The target is the PH domain of mouse Ras-specific guanine nucleotide-releasing factor 1: DGTRKGYLSKRSADNPKWQTKWFALLQNLLFYFESDSSPRPSGLYLLEGSICKRAPSPKRGTSSKESGEKQQHYFTVNFSNDSQKTLELRTEDAKDCDEWVAAIARASY

The starting binder is an antibody Fv: VH: QVQLQQSGAELMKPGASVKISCKSTGYSSKLDIREWIKQRPGHGLEWIGEIFPLMDLINYNEKFKGKATFTADTSSNTAYMQLSSLTFEDSAVYYCARWVPINDDDGIEYWGQGTSVTVSS VL: DIVMTQSPSSLSASLGGRVTITCKASQDVYDRVGWYQHRPGKGPRLLIHYSSKLAPGIPSRFSGGGSGRDYSFNISNLEPEDIATYYCLQSYSLLTFGGGTKLEIK

Modelled complex:
Amino acid sequence: DGTRKGYLSKRSADNPKWQTKWFALLQNLLFYFESDSSPRPSGLYLLEGSICKRAPSPKRGTSSKESGEKQQHYFTVNFSNDSQKTLELRTEDAKDCDEWVAAIARASY
Amino acid sequence: QVQLQQSGAELMKPGASVKISCKSTGYSSKLDIREWIKQRPGHGLEWIGEIFPLMDLINYNEKFKGKATFTADTSSNTAYMQLSSLTFEDSAVYYCARWVPINDDDGIEYWGQGTSVTVSS
Amino acid sequence: DIVMTQSPSSLSASLGGRVTITCKASQDVYDRVGWYQHRPGKGPRLLIHYSSKLAPGIPSRFSGGGSGRDYSFNISNLEPEDIATYYCLQSYSLLTFGGGTKLEIK
Repeated sequence: DGTRKGYLSKRSADNPKWQTKWFALLQNLLFYFESDSSPRPSGLYLLEGSICKRAPSPKRGTSSKESGEKQQHYFTVNFSNDSQKTLELRTEDAKDCDEWVAAIARASY
Repeated sequence: QVQLQQSGAELMKPGASVKISCKSTGYSSKLDIREWIKQRPGHGLEWIGEIFPLMDLINYNEKFKGKATFTADTSSNTAYMQLSSLTFEDSAVYYCARWVPINDDDGIEYWGQGTSVTVSS
Repeated sequence: DIVMTQSPSSLSASLGGRVTITCKASQDVYDRVGWYQHRPGKGPRLLIHYSSKLAPGIPSRFSGGGSGRDYSFNISNLEPEDIATYYCLQSYSLLTFGGGTKLEIK
């Protein structure tokens, strides 16, 4: 139905530390909140014309830590306008990653 | 460039209601969140609440539930705050402000000039 | 509600000097802290957002930092136009301001 929600970690060139947010996809808008109980959005992304795809693990500083760290599955959203930096996203579940990529790709039309 | 224009000063009697307008000009966006802030003389800034029409979202500071009511007219880019059952403690300067939650922008960069409300008998 | 405890409530400093203002949050606010200047007769002005990021057009003599619950704001090379009240604001949840710091320059 064009909706999806769940936790993802995000970063970008403007905000290069990974931060976990609650994402909610509604039509062609990707909202994020500080948590699933937050009373207000922290931001949103306009998905029209964007390209969403699976990505390999980033090269720098991203090797899995040996203890306590789960494997991550990465994808990116590249926006149609030049002022928006690539959004990097990750989740601990490979199926979740594939479903997010598919959902965002459908929303970008 | 964005500008927020608020309605003019109001001189009111206790028990009355007042409605303050806040029009956004220069850049039009359905994506903005309109914030309302109070400052009484000799006091600090106090957040009253916000309205985000795109999500049908209204949040109130608990202290102002029942006192303030927010509405918006998106066709004119104007937000409104009504203050009911005025008392002298409602005498203050009221600011509207806005931010647009696109990407990672979370600062309240745009502020109106303020609307002075004076409640006296 | 997240309480922002701002210190000091007032301070006085010399032109060209430096001041530090702090805010302590009642819980972790994950860098969602902004700093605002409110000069008499003017509307409030955003100086710093996301704990340490300068807002557009703001000179680098303003700076911010901190994490978790503990946040700080600094002004160096104080100028006469810096006479104002300064506020922290958390935006992690429903917004709350600190109590403000009134800055005088002698």

Numbering runs sequentially along each chain, without an antibody numbering scheme. Binder residues are marked VH or VL, and unmarked residues belong to the target. Every structure and binding outcome here is computed; none has been measured.

The site combines a hydrophobic strand surface, including Leu29, Phe31 and Leu44, with a loop bearing Pro39, Arg40 and Pro41. At the start, Arg40 forms salt bridges with VH Glu35 and VH Glu50, CDR-H2 covers Phe31, and CDR-H3 runs along Leu44. Each candidate is built from, and compared with, the best design so far, called the incumbent.

## Candidate 1: VH F52W

The VH F52W mutation is predicted to leave affinity about unchanged. In CDR-H2, either aromatic side chain rests against Phe31 and Pro41. Tryptophan also reaches Leu44, but VH Met55 loses Phe33, so gain and loss may cancel. The starting design stays.

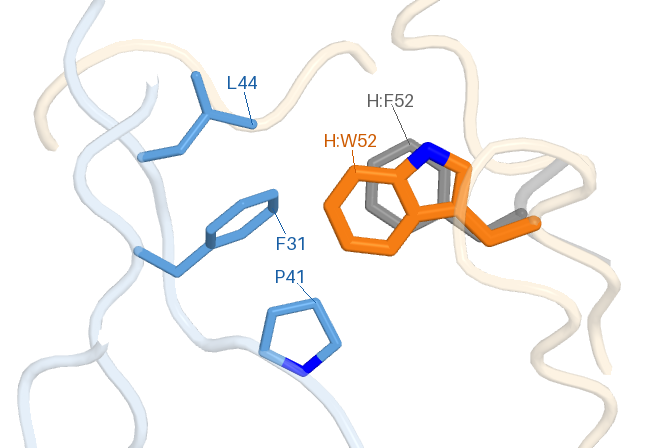
VH F52W beside Phe31, Pro41 and Leu44, with the old side chain in gray, the new one in orange and target residues in blue. Only one of the repeated predictions is pictured each time, with dashes for its possible hydrogen bonds; only those that persist from model to model count as bonds in the text.

## Candidate 2: VL L95Y

Engineered into the incumbent, VL L95Y loosens predicted binding and is dropped. This CDR-L3 leucine lies against Arg40. Tyrosine keeps that contact and adds a hydrogen bond, but the VH Glu35 salt bridge to Arg40 disappears, as does the VH Met55 contact with Phe33. The ring may be too bulky for the space around the arginine.

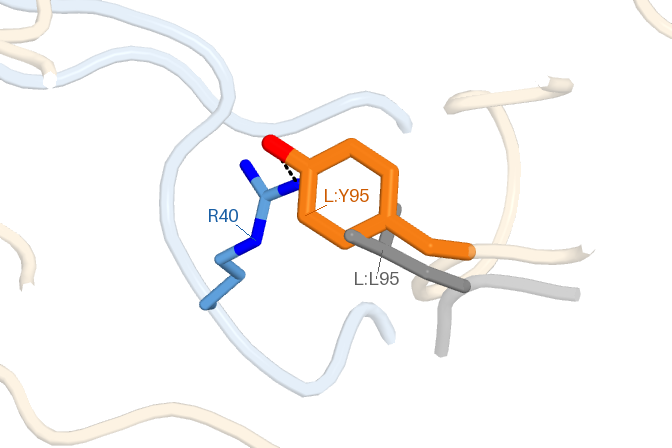
VL L95Y beside Arg40.

## Candidate 3: VL Y92G

With VL Y92G, the binder is predicted to hold the target more tightly, and this candidate becomes the incumbent. The CDR-L3 tyrosine leans on Glu34, which glycine hardly reaches. However, VL Tyr30 now meets Glu34, and VL Tyr50 hydrogen-bonds to Gln19. Removing a large side chain plausibly lets neighboring loops settle closer.

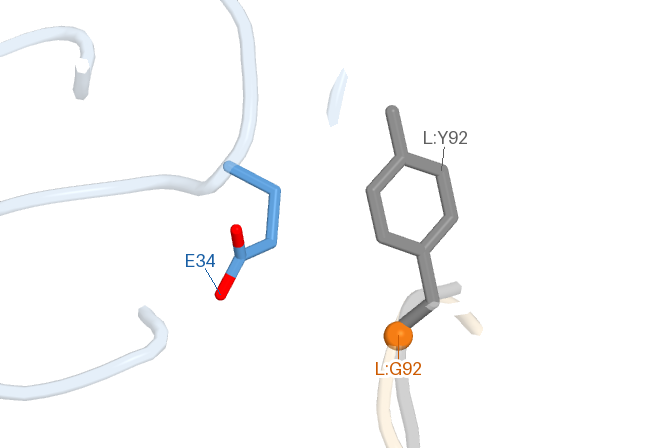
VL Y92G beside Glu34.

## Candidate 4: VH E50W

Computed binding strength for the VH E50W variant is far lower than for the incumbent, so it is discarded. Tryptophan in this CDR-H2 position contacts Arg40 and Pro41 but cannot replace the glutamate's salt bridge to Arg40. The binder shifts: VH Phe52 trades Pro41 for Leu29, and VH Met55 leaves Phe31 for Leu26 and Gln27. Lost charge pairing and added bulk probably both contribute.

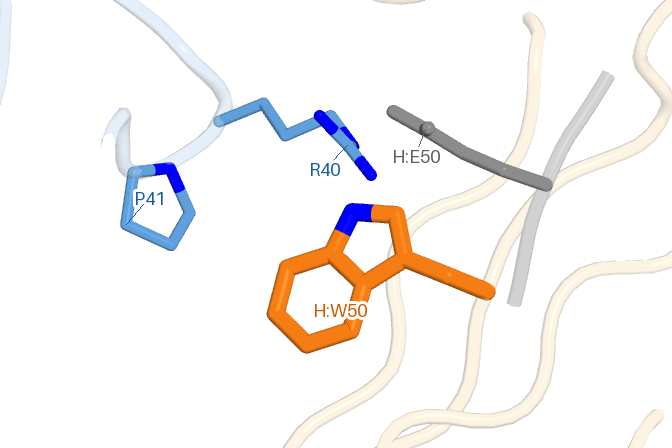
VH E50W beside Arg40 and Pro41.

## Candidate 5: VH N103H

The VH N103H mutation roughly preserves predicted affinity, and the incumbent stands. The CDR-H3 asparagine hydrogen-bonds through its backbone to Tyr32 and Leu44, bonds to Gln84 and lies against Tyr45. Histidine only grazes Leu44 and Gln84, while VH Ile102 gains Leu46. That hydrophobic contact may compensate, or the lost bonds may be worth little.

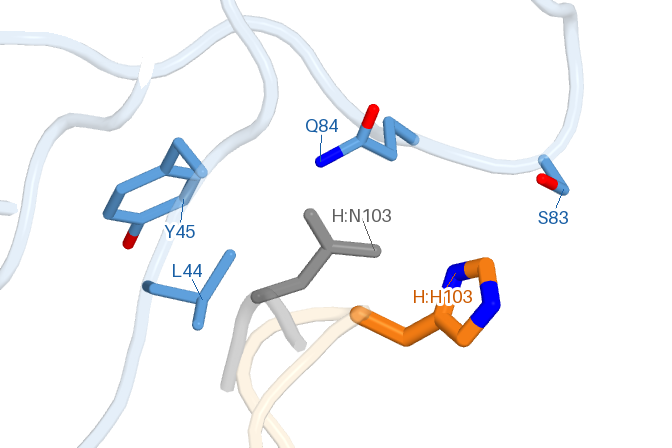
VH N103H beside Leu44, Tyr45 and Gln84.

## Candidate 6: VH L57P

Introduced into the incumbent, VH L57P weakens modelled binding and is not kept. The CDR-H2 leucine flanks Arg40, whereas proline makes no lasting contact. VH Leu54 also loses Leu29, and VH Met55 loses Phe33, suggesting that proline's constrained backbone disturbs the loop.

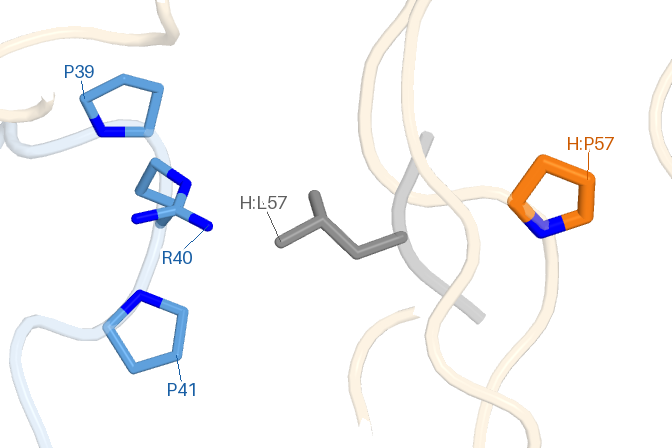
VH L57P beside Pro39, Arg40 and Pro41.

## Candidate 7: VH L54S and VL S91R

With VH L54S and VL S91R, the binder is expected to bind far more loosely, and neither is retained. Serine in CDR-H2 gives up the leucine's contact with Leu29. In CDR-L3, a serine that skims Arg40 becomes an arginine, bringing two positive charges together. Repulsion is a likely cause, though the pair cannot separate it from the lost packing.

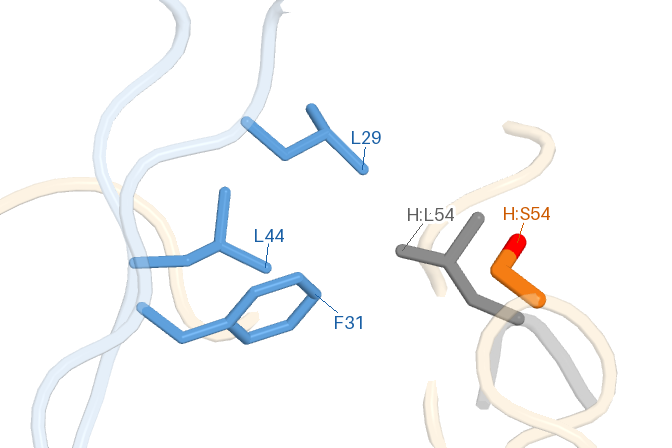
VH L54S beside Leu29, Phe31 and Leu44.

## Candidate 8: VH M55L and VH L57I

Predicted binding for the VH M55L and VH L57I variant seems level with the incumbent, which remains. In CDR-H2, the new leucine keeps the methionine's contact with Phe31 but not Phe33 or Pro41, and isoleucine only brushes the Arg40 loop. VH Leu54 loses Leu29 and VH Leu31 loses Leu46, so some hydrophobic contacts appear dispensable.

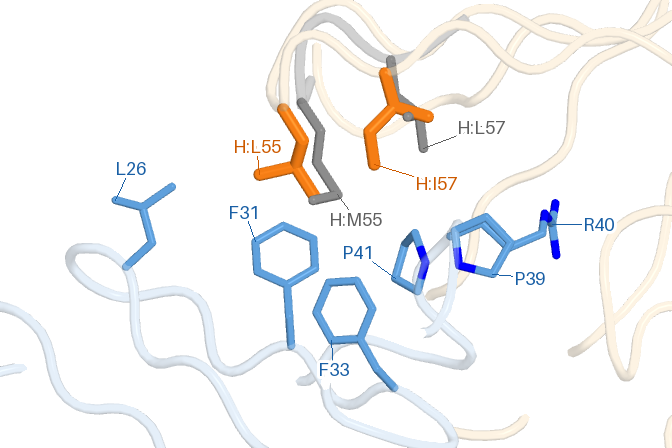
VH M55L and VH L57I beside Phe31, Phe33, Arg40 and Pro41.

## Candidate 9: VL Y30L and VL R32A

Together, VL Y30L and VL R32A compromise predicted affinity and are set aside. Both CDR-L1 positions nearly lose touch with Glu34, removing the tyrosine's packing and the arginine's salt bridge. The arginine's hydrogen bond to the Ser42 backbone goes too. These losses apparently outweigh any relief from removing a positive charge near Lys21.

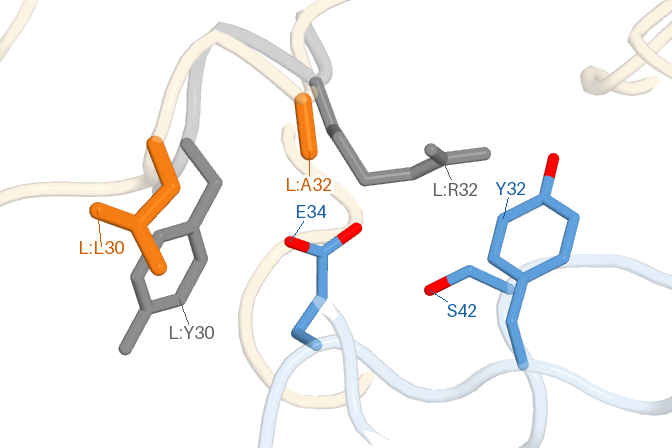
VL Y30L and VL R32A beside Tyr32, Glu34 and Ser42.

## Candidate 10: VH N103P and VL S91T

Built into the incumbent, VH N103P and VL S91T tighten predicted binding, and both are carried forward. Proline gives up the asparagine's hydrogen bonds and nestles against Tyr32, Leu44 and Tyr45. VH Asp104 now bonds to Tyr32 through a backbone interaction and loses its bond to Tyr45, while VL Arg32 ends up near the like-charged Arg40. Threonine, like serine, scarcely meets Arg40. A rigid nonpolar ring on a hydrophobic patch is an attractive explanation, but neither mutation is tested alone.

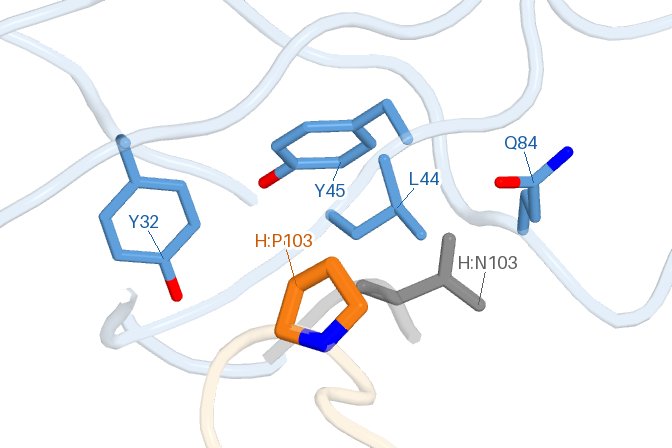
VH N103P beside Tyr32, Leu44, Tyr45 and Gln84.

## Candidate 11: VH L31R

With VH L31R, the binder is predicted to bind much like the incumbent, so leucine stays. Both residues at this CDR-H1 position contact Leu44 and Leu46. Arginine's long aliphatic stem presumably stands in for leucine.

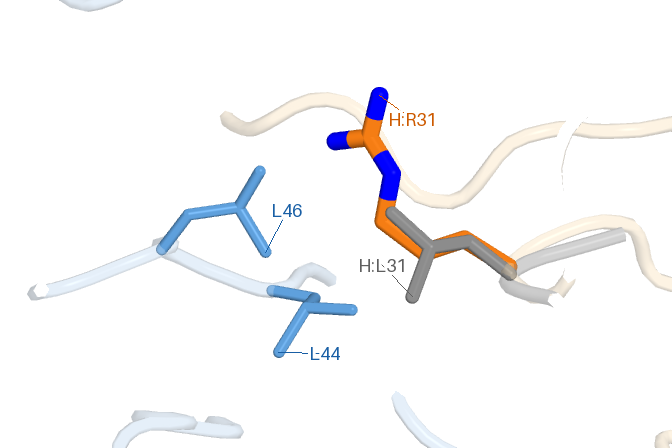
VH L31R beside Leu44 and Leu46.

## Candidate 12: VH W99L and VH I102T

Modelled binding for the VH W99L and VH I102T variant is weaker than for the incumbent, and this CDR-H3 pair is dropped. Tryptophan covers Arg40 and Ser42, whereas leucine hardly reaches Arg40. VH position 102 makes only glancing contacts either way, and VH Pro103 loses Tyr32. Losing an aromatic face beside the arginine may explain the result, though threonine could contribute.

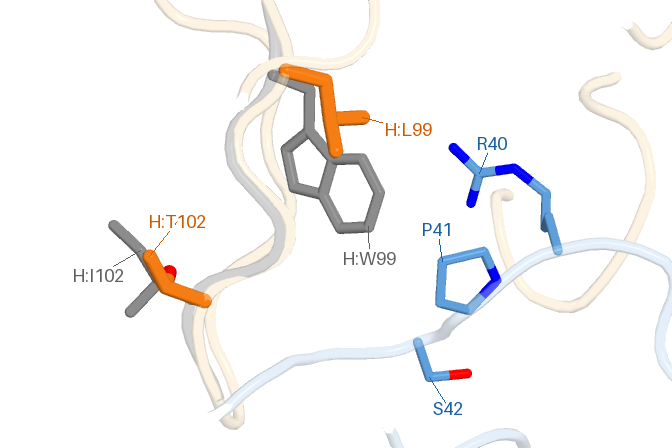
VH W99L and VH I102T beside Arg40, Pro41 and Ser42.

## Candidate 13: VH I102T and VL R32Y

The VH I102T and VL R32Y mutations reduce predicted affinity and are not adopted. Threonine again touches the target only lightly. Tyrosine exchanges the arginine's Ser42 contacts for packing and a hydrogen bond with Glu34, while VL Tyr30 loses Glu34 and VH Asp104 loses its bond to Ser12. The Ser42 contacts may matter, but VH I102T, shared with the previous candidate, is also suspect.

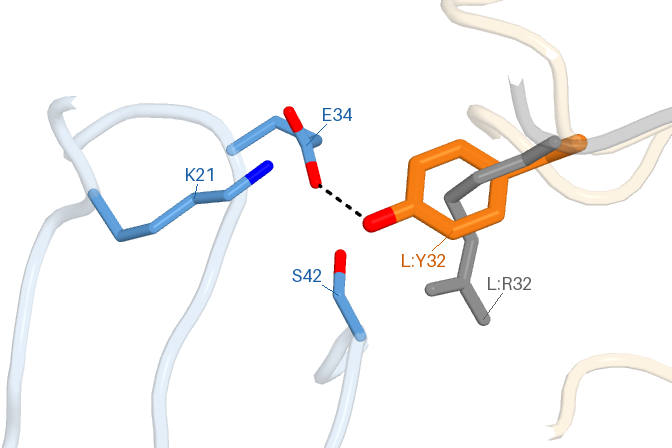
VL R32Y beside Lys21, Glu34 and Ser42.

## Candidate 14: VH M55L and VL L95S

Added to the incumbent, VH M55L and VL L95S roughly preserve computed binding and do not displace it. Leucine keeps the methionine's contacts with Phe31 and Pro41. Serine replaces packing on Arg40 with a hydrogen bond, and VL Ser93 adds a backbone bond to the same arginine. These may offset the loss of the VH Glu35 salt bridge and the VH Asp104 bond to Ser12.

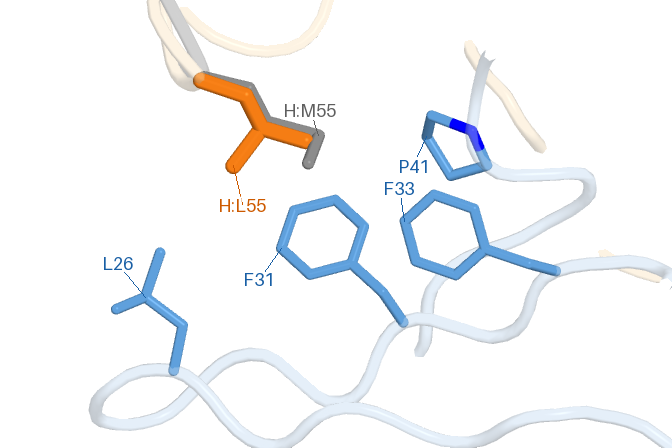
VH M55L beside Phe31, Phe33 and Pro41.

## Candidate 15: VH P103S and VL R32K

With VH P103S and VL R32K, the binder is predicted to bind more loosely, so the incumbent stays. Lysine retains the arginine's Ser42 contacts. Serine restores backbone bonds to Tyr32 and Leu44 but keeps only Tyr45 of proline's packing partners, and VH Asp104 loses its bonds to Ser12 and Tyr32. This fits a preference for proline, without clearing the lysine.

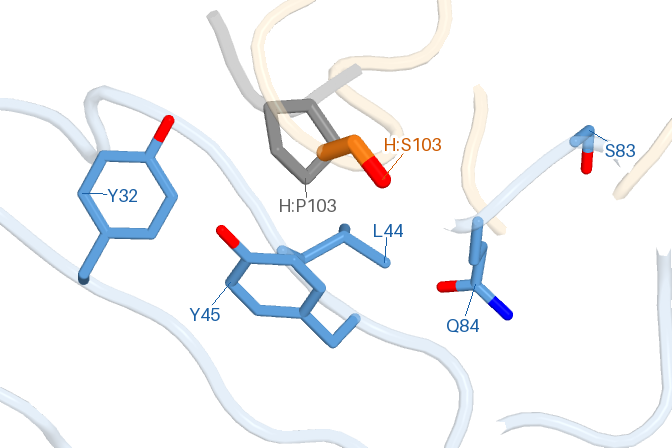
VH P103S beside Tyr32, Leu44 and Tyr45.

## What this target wants

The best design is candidate 10, which carries VL Y92G, VL S91T and VH N103P: VH: QVQLQQSGAELMKPGASVKISCKSTGYSSKLDIREWIKQRPGHGLEWIGEIFPLMDLINYNEKFKGKATFTADTSSNTAYMQLSSLTFEDSAVYYCARWVPIPDDDGIEYWGQGTSVTVSS VL: DIVMTQSPSSLSASLGGRVTITCKASQDVYDRVGWYQHRPGKGPRLLIHYSSKLAPGIPSRFSGGGSGRDYSFNISNLEPEDIATYYCLQTGSLLTFGGGTKLEIK

Its interface is confidently modelled, and it is predicted to bind better than the start.

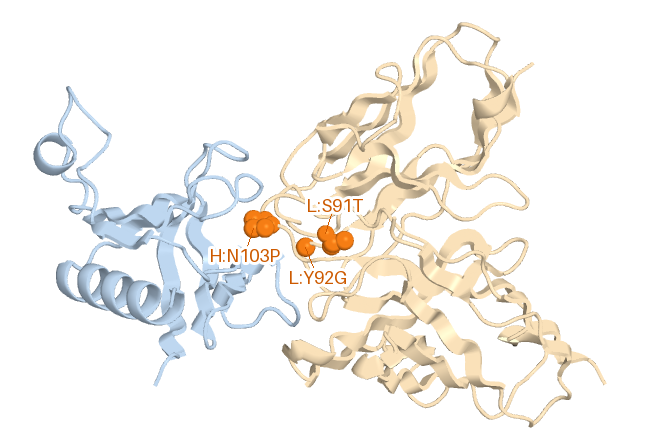
The final complex, with the target pale blue, the binder pale orange and side chains that differ from the start as orange spheres.

The predictions favor surrounding Arg40 with acidic and aromatic side chains: VH Glu50, supported by VH Glu35, and VH Trp99. Along the strands they favor nonpolar packing, with an aromatic at VH 52, methionine or leucine at VH 55, an aliphatic stretch at VH 31, and proline at VH 103, tested alongside VL Thr91. VH Pro101 pairs with the Leu44 backbone and VH Asp104 with the Lys10 charge, though neither is varied.

In VL, the favored arrangement is glycine at position 92, with VL Tyr30 on Glu34 and VL Arg32 on Ser42. The predictions argue against bulky rings at VH 50 or VL 95, proline at VH 57 and, probably, a positive charge at VL 91. Judge each added hydrogen bond by what it displaces, since a new bond alone does not ensure tighter predicted binding.